# Reading the interface between a minibinder and a PemK/MazF toxin

The surface covered by this binder takes in a helix, a short stretch of strand, several loops and the C-terminal tail of its target, a bacterial PemK/MazF family toxin from a type II toxin-antitoxin system. The binder has 78 residues and four helices. Every structure and binding outcome described here is computed rather than measured.

Target sequence: MNDGATDGGGERPAPKGPLPEEKPQRVKPRIIAAPKIRQLYWCDFWRDSQLPEMWKTRPVVVVSYKNALHGPCLVVPTSTDPQDDNRWAYKLSSSVDGQTSWAVCNQPSTIAPSRLSQVRGKIPLVSEADFNEILARLMAWLPKPFDLEK

Starting binder sequence: DEEEDAEMDREFNAYLRELLKSKRLTPYQKEMVRRLIAANEAEERGEISEEEMAEAQAQYMEALPLQYLFAFAWRRLQ

Backbone model:
Amino acid sequence: MNDGATDGGGERPAPKGPLPEEKPQRVKPRIIAAPKIRQLYWCDFWRDSQLPEMWKTRPVVVVSYKNALHGPCLVVPTSTDPQDDNRWAYKLSSSVDGQTSWAVCNQPSTIAPSRLSQVRGKIPLVSEADFNEILARLMAWLPKPFDLEK
Amino acid sequence: DEEEDAEMDREFNAYLRELLKSKRLTPYQKEMVRRLIAANEAEERGEISEEEMAEAQAQYMEALPLQYLFAFAWRRLQ
């Protein structure tokens, strides 16, 4: 996102065609190893989020397998707001960073691992039971890939 | 456990090869799957840079519909 852009009122360029698109820069990851499935990390979501998109820094559960430190990964965000009206949310069996939390399984995101930072100490894992519940809701929310029958 | 991780890596490559048989994926999507398989195998041999590995993963994740990206993990839990 271009964070220097303001609509300063009186500033205008002359005639325009489309401005050239600029490729964003890679950001060096703060984590040192590739994120692994089931791990929890702090994730810095977009500064230009529009509700109901996720925003702020919040814990996420990694749900993609075999990630590279410099490749994208898939995450499911958590929220500390009660999710009583969201059937796709799952209340985690253990607190995350000392707070009761829900995995919001209808908002998966592809993110760069440079958005991730480690929780202090050992990298936490959601339990296998919690992870099963997260994946079940995610897969029920998405169309099934019918040509990959068991 | 390193043995469990190696087994999961083998299962993931088998899943990717299953995608090549899909009747719903386009030839382009299947090519991105083939590139990821090759990248994973090269990584096992230490014959690929981190940048090349990341590019193969990015192309795969960009090309495939989201449900195919999650299906491996979900099927493993069945």

Each variant changes the template, meaning the best design so far, and is compared with it. The first template is the starting binder.

## 1. Tyr68Leu

The Tyr68Leu variant and the template are predicted to bind about equally: true or false?

False; the variant is predicted to bind worse. The binder's Tyr68, in helix 4, lies against the target's Pro145 and Leu148 and hydrogen-bonds to its Asp147. Leucine trades these for contact with the target's Phe146, and the binder's Ser22 and Arg24 lose interactions with Asp147. The shorter side chain, with neither ring nor hydroxyl, probably supports the target's tail less well. The template keeps Tyr68.

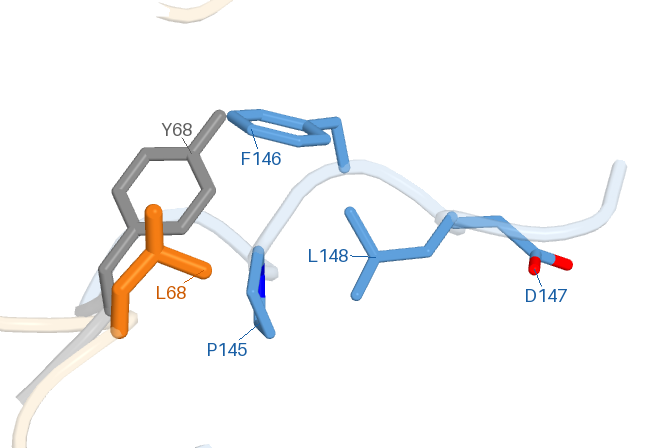
Tyr68Leu is shown beside the target's Pro145, Phe146, Asp147 and Leu148, with the old side chain gray, the new one orange and target residues blue. These views use one predicted model apiece and draw its polar contacts as dashes; some don't hold up in repeat predictions, and the text doesn't count them.

## 2. Ala73Leu

Is it true that Ala73Leu would leave predicted binding unaffected?

No, predicted binding rises sharply. In helix 4, the binder's Ala73 only grazes the target's Ile37 and Leu135. Leucine settles against both and also reaches the target's Tyr65 and Phe131. It appears to fill a hydrophobic hollow that a methyl group leaves mostly empty. This variant becomes the template.

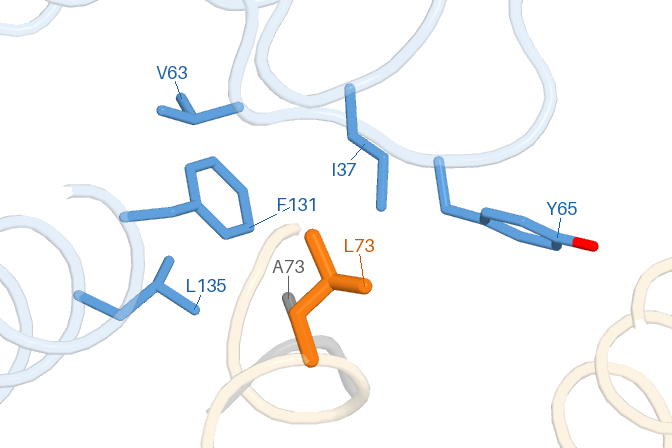
Ala73Leu is shown with the target's Ile37, Val63, Tyr65, Phe131 and Leu135.

## 3. Trp74Arg

Imagine a binder that differs from the template only by Trp74Arg. How would its predicted affinity compare?

It would be far lower. The binder's Trp74, in helix 4, covers Leu135, Ala136 and Met139 on the target's helix, whereas arginine keeps only Met139. The binder's Leu69 also loses touch with the target's Leu74. A flexible, charged side chain is likely a poor substitute for a broad ring on this nonpolar patch, and the change is dropped.

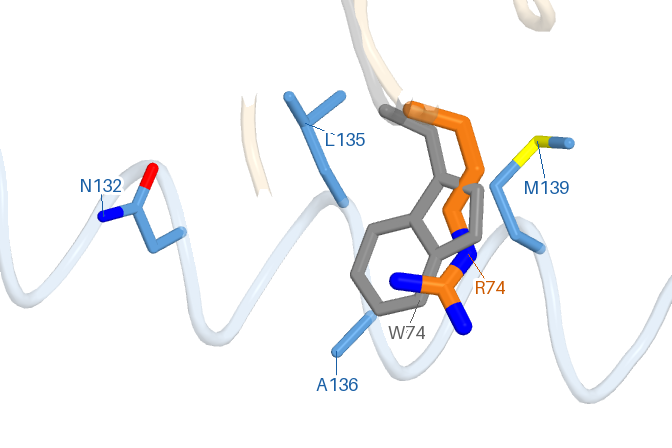
Trp74Arg is shown with the target's Asn132, Leu135, Ala136 and Met139.

## 4. Asp5Ser

Does Asp5Ser strengthen predicted binding?

No, predicted binding stays about the same. Whether aspartate or serine, this residue in the binder's helix 1 only brushes the target's Tyr65, so its charge seems to matter little. The template is unchanged.

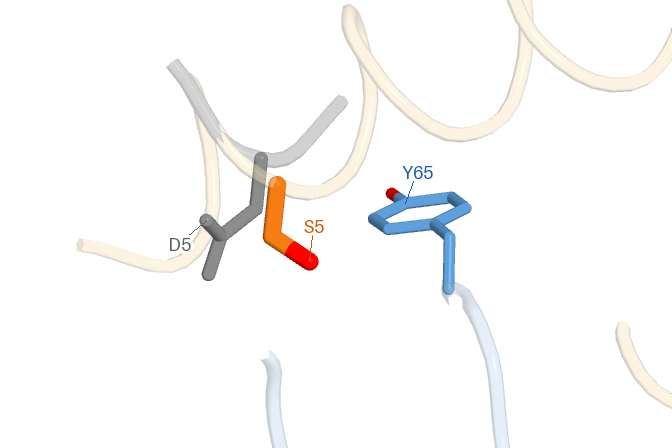
Asp5Ser is shown beside the target's Tyr65.

## 5. Ala54His

True or false: the models have the Ala54His variant binding about as well as the template?

False; they have it binding far worse. The binder's Ala54, in helix 3, rests against the target's His70. Histidine keeps that contact and adds the target's Ala68, while the binder's Tyr68 stops leaning on the target's Asp147. An added contact need not help: the ring may be too bulky for a spot so close to the target's loop. Ala54 stays.

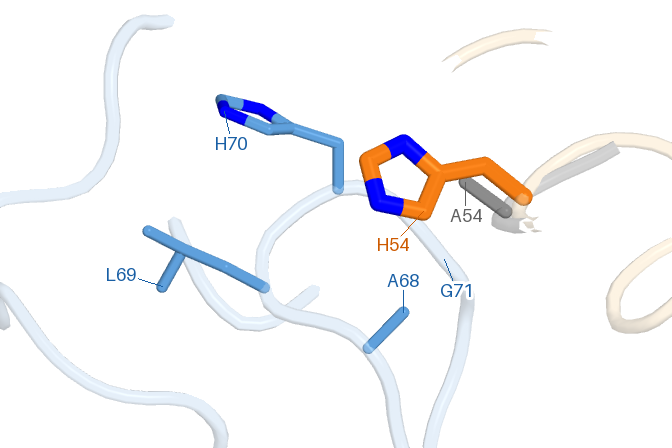
Ala54His is shown with the target's Ala68, Leu69, His70 and Gly71.

## 6. Ala58Gly

Would predicted binding be unaffected by Ala58Gly?

Yes, it is predicted to be essentially unaffected. The binder's Ala58, in helix 3, sits against the target's Pro72, which glycine scarcely reaches. The methyl group apparently contributes little, but removing it brings no gain, so the template keeps alanine.

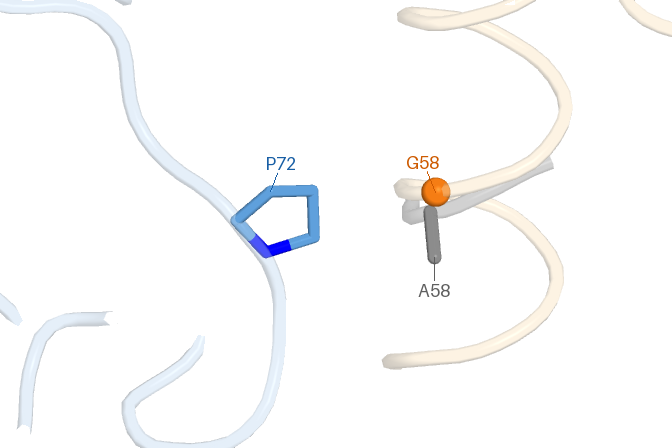
Ala58Gly is shown beside the target's Pro72.

## 7. Arg24Lys + Leu73Lys + Trp74Phe

Suppose the template takes on Arg24Lys + Leu73Lys + Trp74Phe. How would its predicted affinity compare?

Predicted affinity falls steeply. In the binder's loop after helix 1, Lys24 gives up arginine's contact with the target's Asp147 and only skims its Phe146. The binder's Lys73 still meets the target's Ile37 and Phe131 but loses Tyr65 and Leu135, while its Phe74 retains tryptophan's partners. A charge in the hydrophobic hollow is the likeliest cause, although the changes are not tested separately. None is kept.

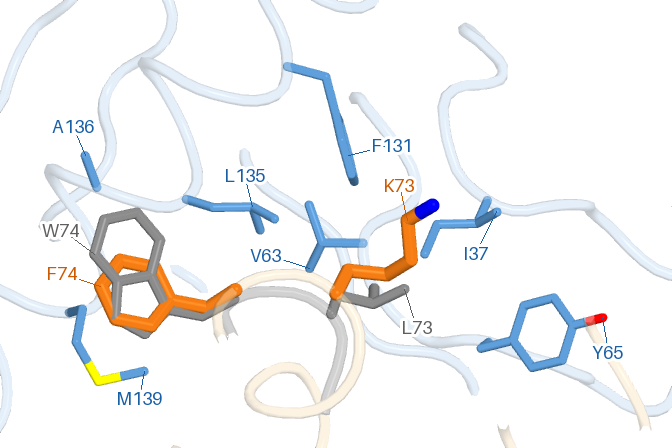
Leu73Lys and Trp74Phe are shown with the target's Ile37, Val63, Tyr65, Phe131, Leu135, Ala136 and Met139.

## 8. Ser22Lys + Leu66Tyr + Leu77Asn

Is Ser22Lys + Leu66Tyr + Leu77Asn predicted to strengthen binding?

No, predicted binding gets much weaker. The binder's loop residue 22 loses its hydrogen bond to the target's Asp147. In helix 4, the binder's Tyr66 keeps the target's Leu74 and Leu142, adds Pro108 and hydrogen-bonds to Thr110, while the binder's Asn77 keeps the target's Asn132 but loses Leu135. The binder's Tyr15 and Leu19 also come away from the target's Leu148. Lost nonpolar contact may outweigh the additions, but no single change can be blamed. The template stands.

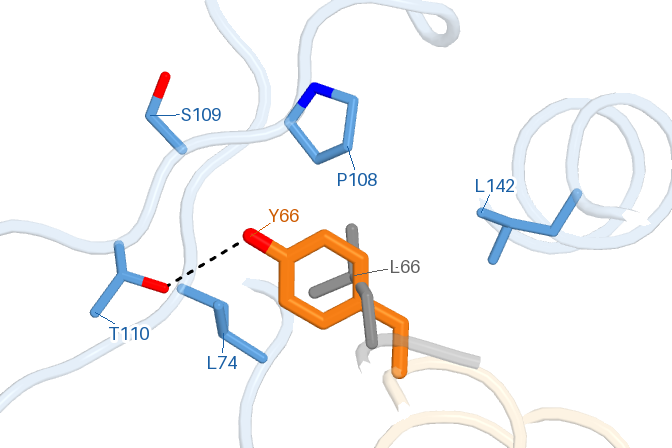
Leu66Tyr is shown with the target's Leu74, Pro108, Ser109, Thr110 and Leu142.

## 9. Ala54Leu

The Ala54Leu variant is expected to bind about as well as the template: true or false?

False; it is expected to bind far worse. Alanine in the binder's helix 3 fits against the target's His70, but with leucine the complex cannot be modelled reliably, so the new contacts are unknown. Since histidine also fares badly here, lack of room is a reasonable inference. Ala54 stays.

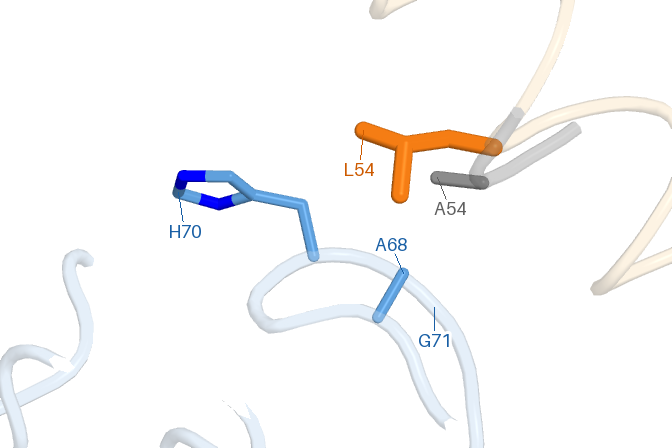
Ala54Leu is shown with the target's Ala68, His70 and Gly71.

## 10. Phe12Met

Is it true that Phe12Met would make no difference to predicted binding?

Yes, the prediction is essentially unchanged. Like phenylalanine, methionine at this position in the binder's helix 1 lies against the target's Tyr65 and Lys66, suggesting that a sizeable nonpolar side chain suffices. Elsewhere, the binder's Tyr68 loses its hydrogen bond to the target's Asp147, while the backbone at binder positions 23 and 24 bonds to that residue. The template keeps Phe12.

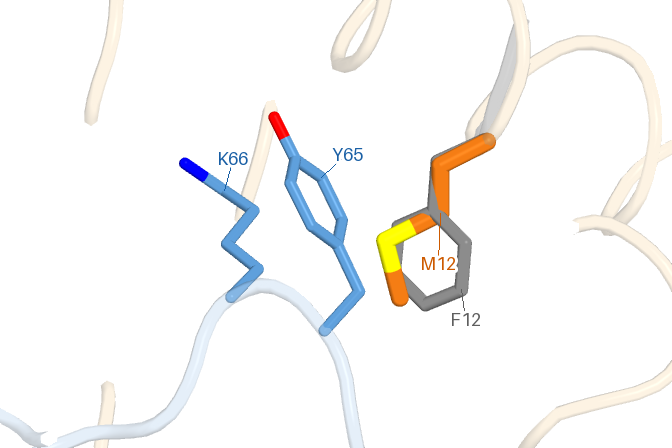
Phe12Met is shown with the target's Tyr65 and Lys66.

## 11. Leu69Ile

Picture the template with Leu69Ile as its only change. How would the computed affinity compare?

It would be higher. Both side chains, in the binder's helix 4, touch the target's Leu74. The binder's Arg24 gains a backbone hydrogen bond to the target's Asp147, but that also appears in variants with no predicted benefit. Isoleucine's branching may fit better, though the contacts do not explain the gain. This variant becomes the template.

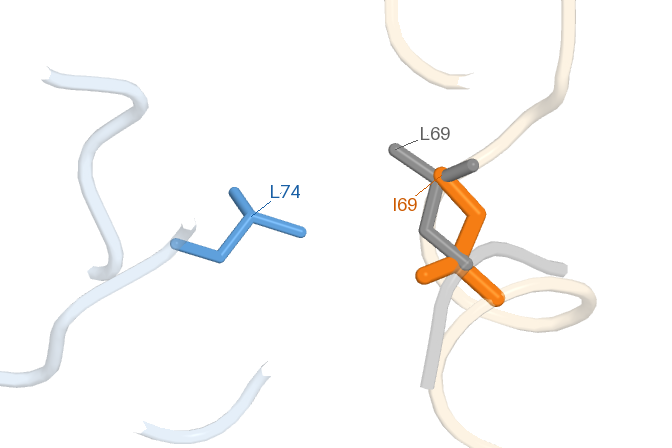
Leu69Ile is shown beside the target's Leu74.

## 12. Leu36Lys + Met61Leu + Trp74Tyr

Does Leu36Lys + Met61Leu + Trp74Tyr strengthen binding in the models?

Yes, modelled binding is stronger. In the binder's helix 2, Leu36 has no lasting target contact, whereas lysine hydrogen-bonds to the backbone of the target's Lys66. In helix 3, the binder's Leu61 keeps the target's Pro72 and Cys73 and adds Leu74. The binder's Tyr74 covers the same patch as tryptophan, and its Gln57 shifts its hydrogen bonds to the target's Asn67 and Tyr65 backbone.

The lysine's bond and the leucine's fit may both help, but credit cannot be divided. All three changes enter the template.

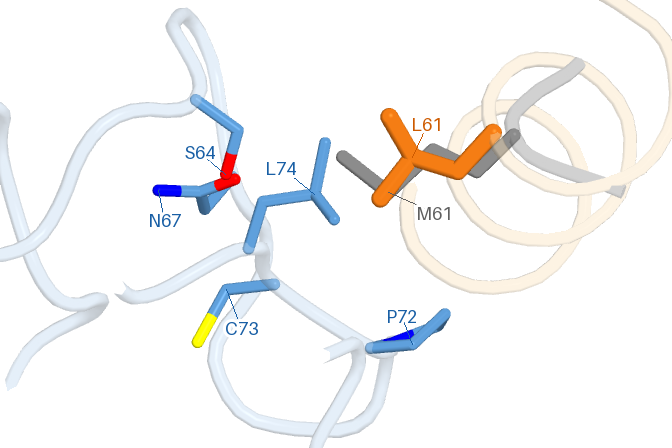
Met61Leu is shown with the target's Ser64, Asn67, Pro72, Cys73 and Leu74.

## 13. Arg24Asn + Leu61Tyr + Leu66Ile

True or false: the Arg24Asn + Leu61Tyr + Leu66Ile variant roughly matches the template in predicted binding?

False; it is predicted to bind far worse. The binder's Asn24 touches the target's Phe146 and Asp147 but lacks the backbone hydrogen bond. Its Tyr61 hydrogen-bonds to the target's Ser64 and Leu74 backbone, and its Ile66 trades the target's Leu74 for Pro108. Both thus lose side-chain packing against Leu74, and the binder's Gln57 loses its bonds to the target's Tyr65 and Asn67. The larger ring may crowd this region, though its effect is not isolated. The changes are dropped.

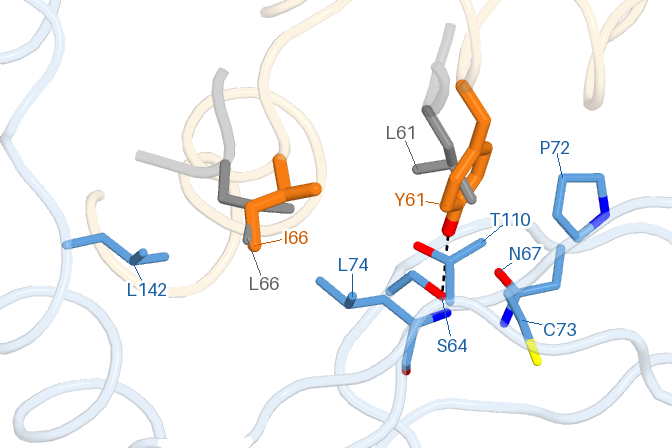
Leu61Tyr and Leu66Ile are shown with the target's Ser64, Asn67, Pro72, Cys73, Leu74, Thr110 and Leu142.

## 14. Phe12His + Gln57Asn + Leu66His

Would Phe12His + Gln57Asn + Leu66His leave predicted binding where it is?

No, predicted binding drops. The binder's His12 keeps the target's Tyr65 but loses Lys66, and its His66 keeps the target's Leu74 but loses Leu142. In helix 3, the binder's shorter Asn57 bonds to the backbone of the target's Lys66 in place of Tyr65 and Asn67. Polar rings at nonpolar sites and a shorter reach could each contribute. The template stands.

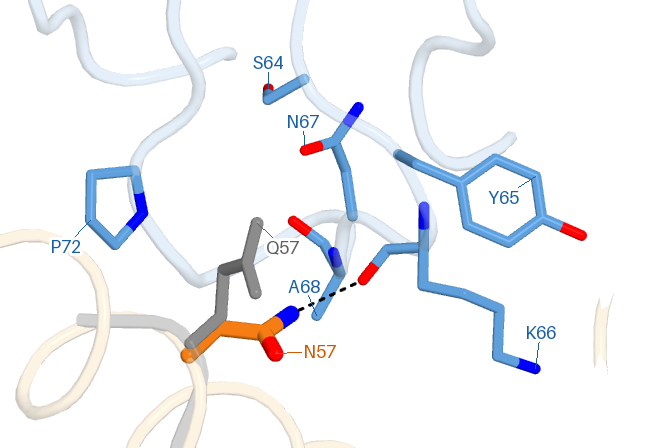
Gln57Asn is shown with the target's Ser64, Tyr65, Lys66, Asn67, Ala68 and Pro72.

## 15. Ser22His

Imagine the template carrying Ser22His alone. How would its expected affinity compare?

It would be roughly unchanged. The binder's loop loses the hydrogen bond from Ser22 to the target's Asp147, but histidine lies against the target's Phe146, as the binder's Arg24 and Tyr68 now do too. The target's tail seems to accept either arrangement. Ser22 stays.

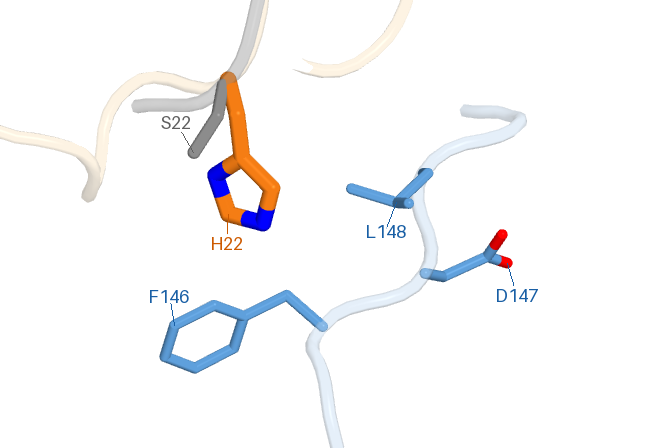
Ser22His is shown with the target's Phe146, Asp147 and Leu148.

## 16. Leu25Glu

Does Leu25Glu improve predicted binding?

No, predicted binding weakens. The binder's loop residue Leu25 only grazes the target's Asp147, and glutamate makes no lasting contact. The binder's Tyr15 also loses the target's Leu148, and its Arg24 loses the backbone bond to Asp147. The effect may be indirect, with glutamate unsettling the loop or repelling the nearby aspartate. The template keeps leucine.

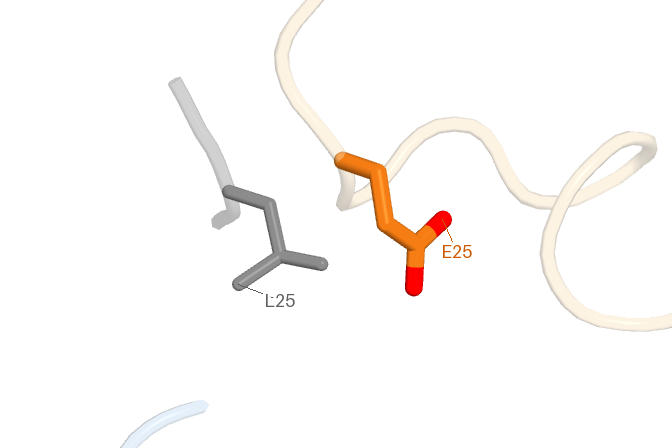
Leu25Glu is shown with no target residue close enough to be drawn.

## 17. Lys23Asn + Leu61Phe + Gln67Glu

The Lys23Asn + Leu61Phe + Gln67Glu variant and the template are predicted to bind about equally: true or false?

False; the variant is predicted to bind worse. The binder's loop residue 23 still only brushes the target's Asp147, and Glu67 in its helix 4 keeps the target's Leu142, Pro143 and Pro145. The binder's Phe61 adds the target's Thr110 to leucine's partners, while its Gln57 loses the bond to the target's Tyr65 backbone. As with tyrosine, a ring at 61 may displace its neighbors, but the altered charges could also matter. None of the changes is kept.

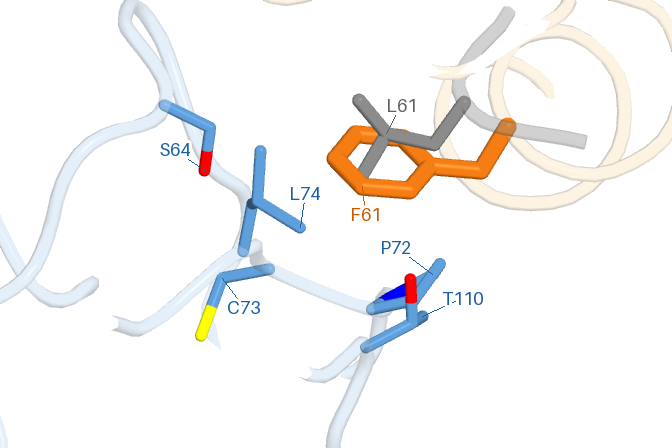
Leu61Phe is shown with the target's Ser64, Pro72, Cys73, Leu74 and Thr110.

## The best design

The best design is variant 12, which carries Leu36Lys + Met61Leu + Leu69Ile + Ala73Leu + Trp74Tyr. It is predicted to bind far better than the starting binder, and its interface is modelled with confidence.

Final binder sequence: DEEEDAEMDREFNAYLRELLKSKRLTPYQKEMVRRKIAANEAEERGEISEEEMAEAQAQYLEALPLQYIFAFLYRRLQ

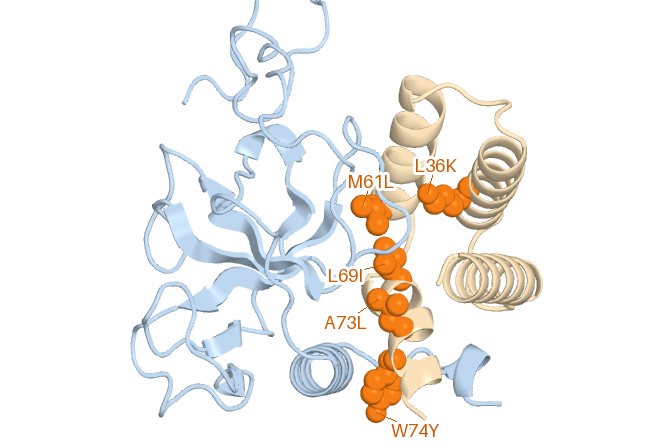
The whole final complex is shown with the target pale blue, the binder pale orange and the side chains that differ from the start as orange spheres.

## What this target wants from a binder

The predictions favor a hydrophobic face on the binder's helix 4. The clearest gain comes from leucine at 73, against the target's Ile37, Phe131 and Leu135. Isoleucine is favored at binder position 69, against the target's Leu74, and an aromatic ring at binder position 74, over the target's Leu135, Ala136 and Met139. The binder's Leu66, Phe70 and Leu77 complete this face, though none is tested alone.

At the target's tail, the predictions favor the binder's Tyr68 and Leu25. Along the target's loop from Tyr65 to Pro72, they favor a small alanine at binder position 54 and accept phenylalanine or methionine at 12. The binder's Lys36 and Gln57 supply hydrogen bonds there, with Leu61 alongside, but the evidence for these comes only from combined changes. Binder positions 5, 22 and 58 tolerate the single changes tried.

The predictions argue against bulk at binder position 54, arginine at 74, glutamate at 25 and leucine at 68. With less certainty, they also disfavor a charge at 73, rings at 61, and polar replacements for the leucines at 66 and 77.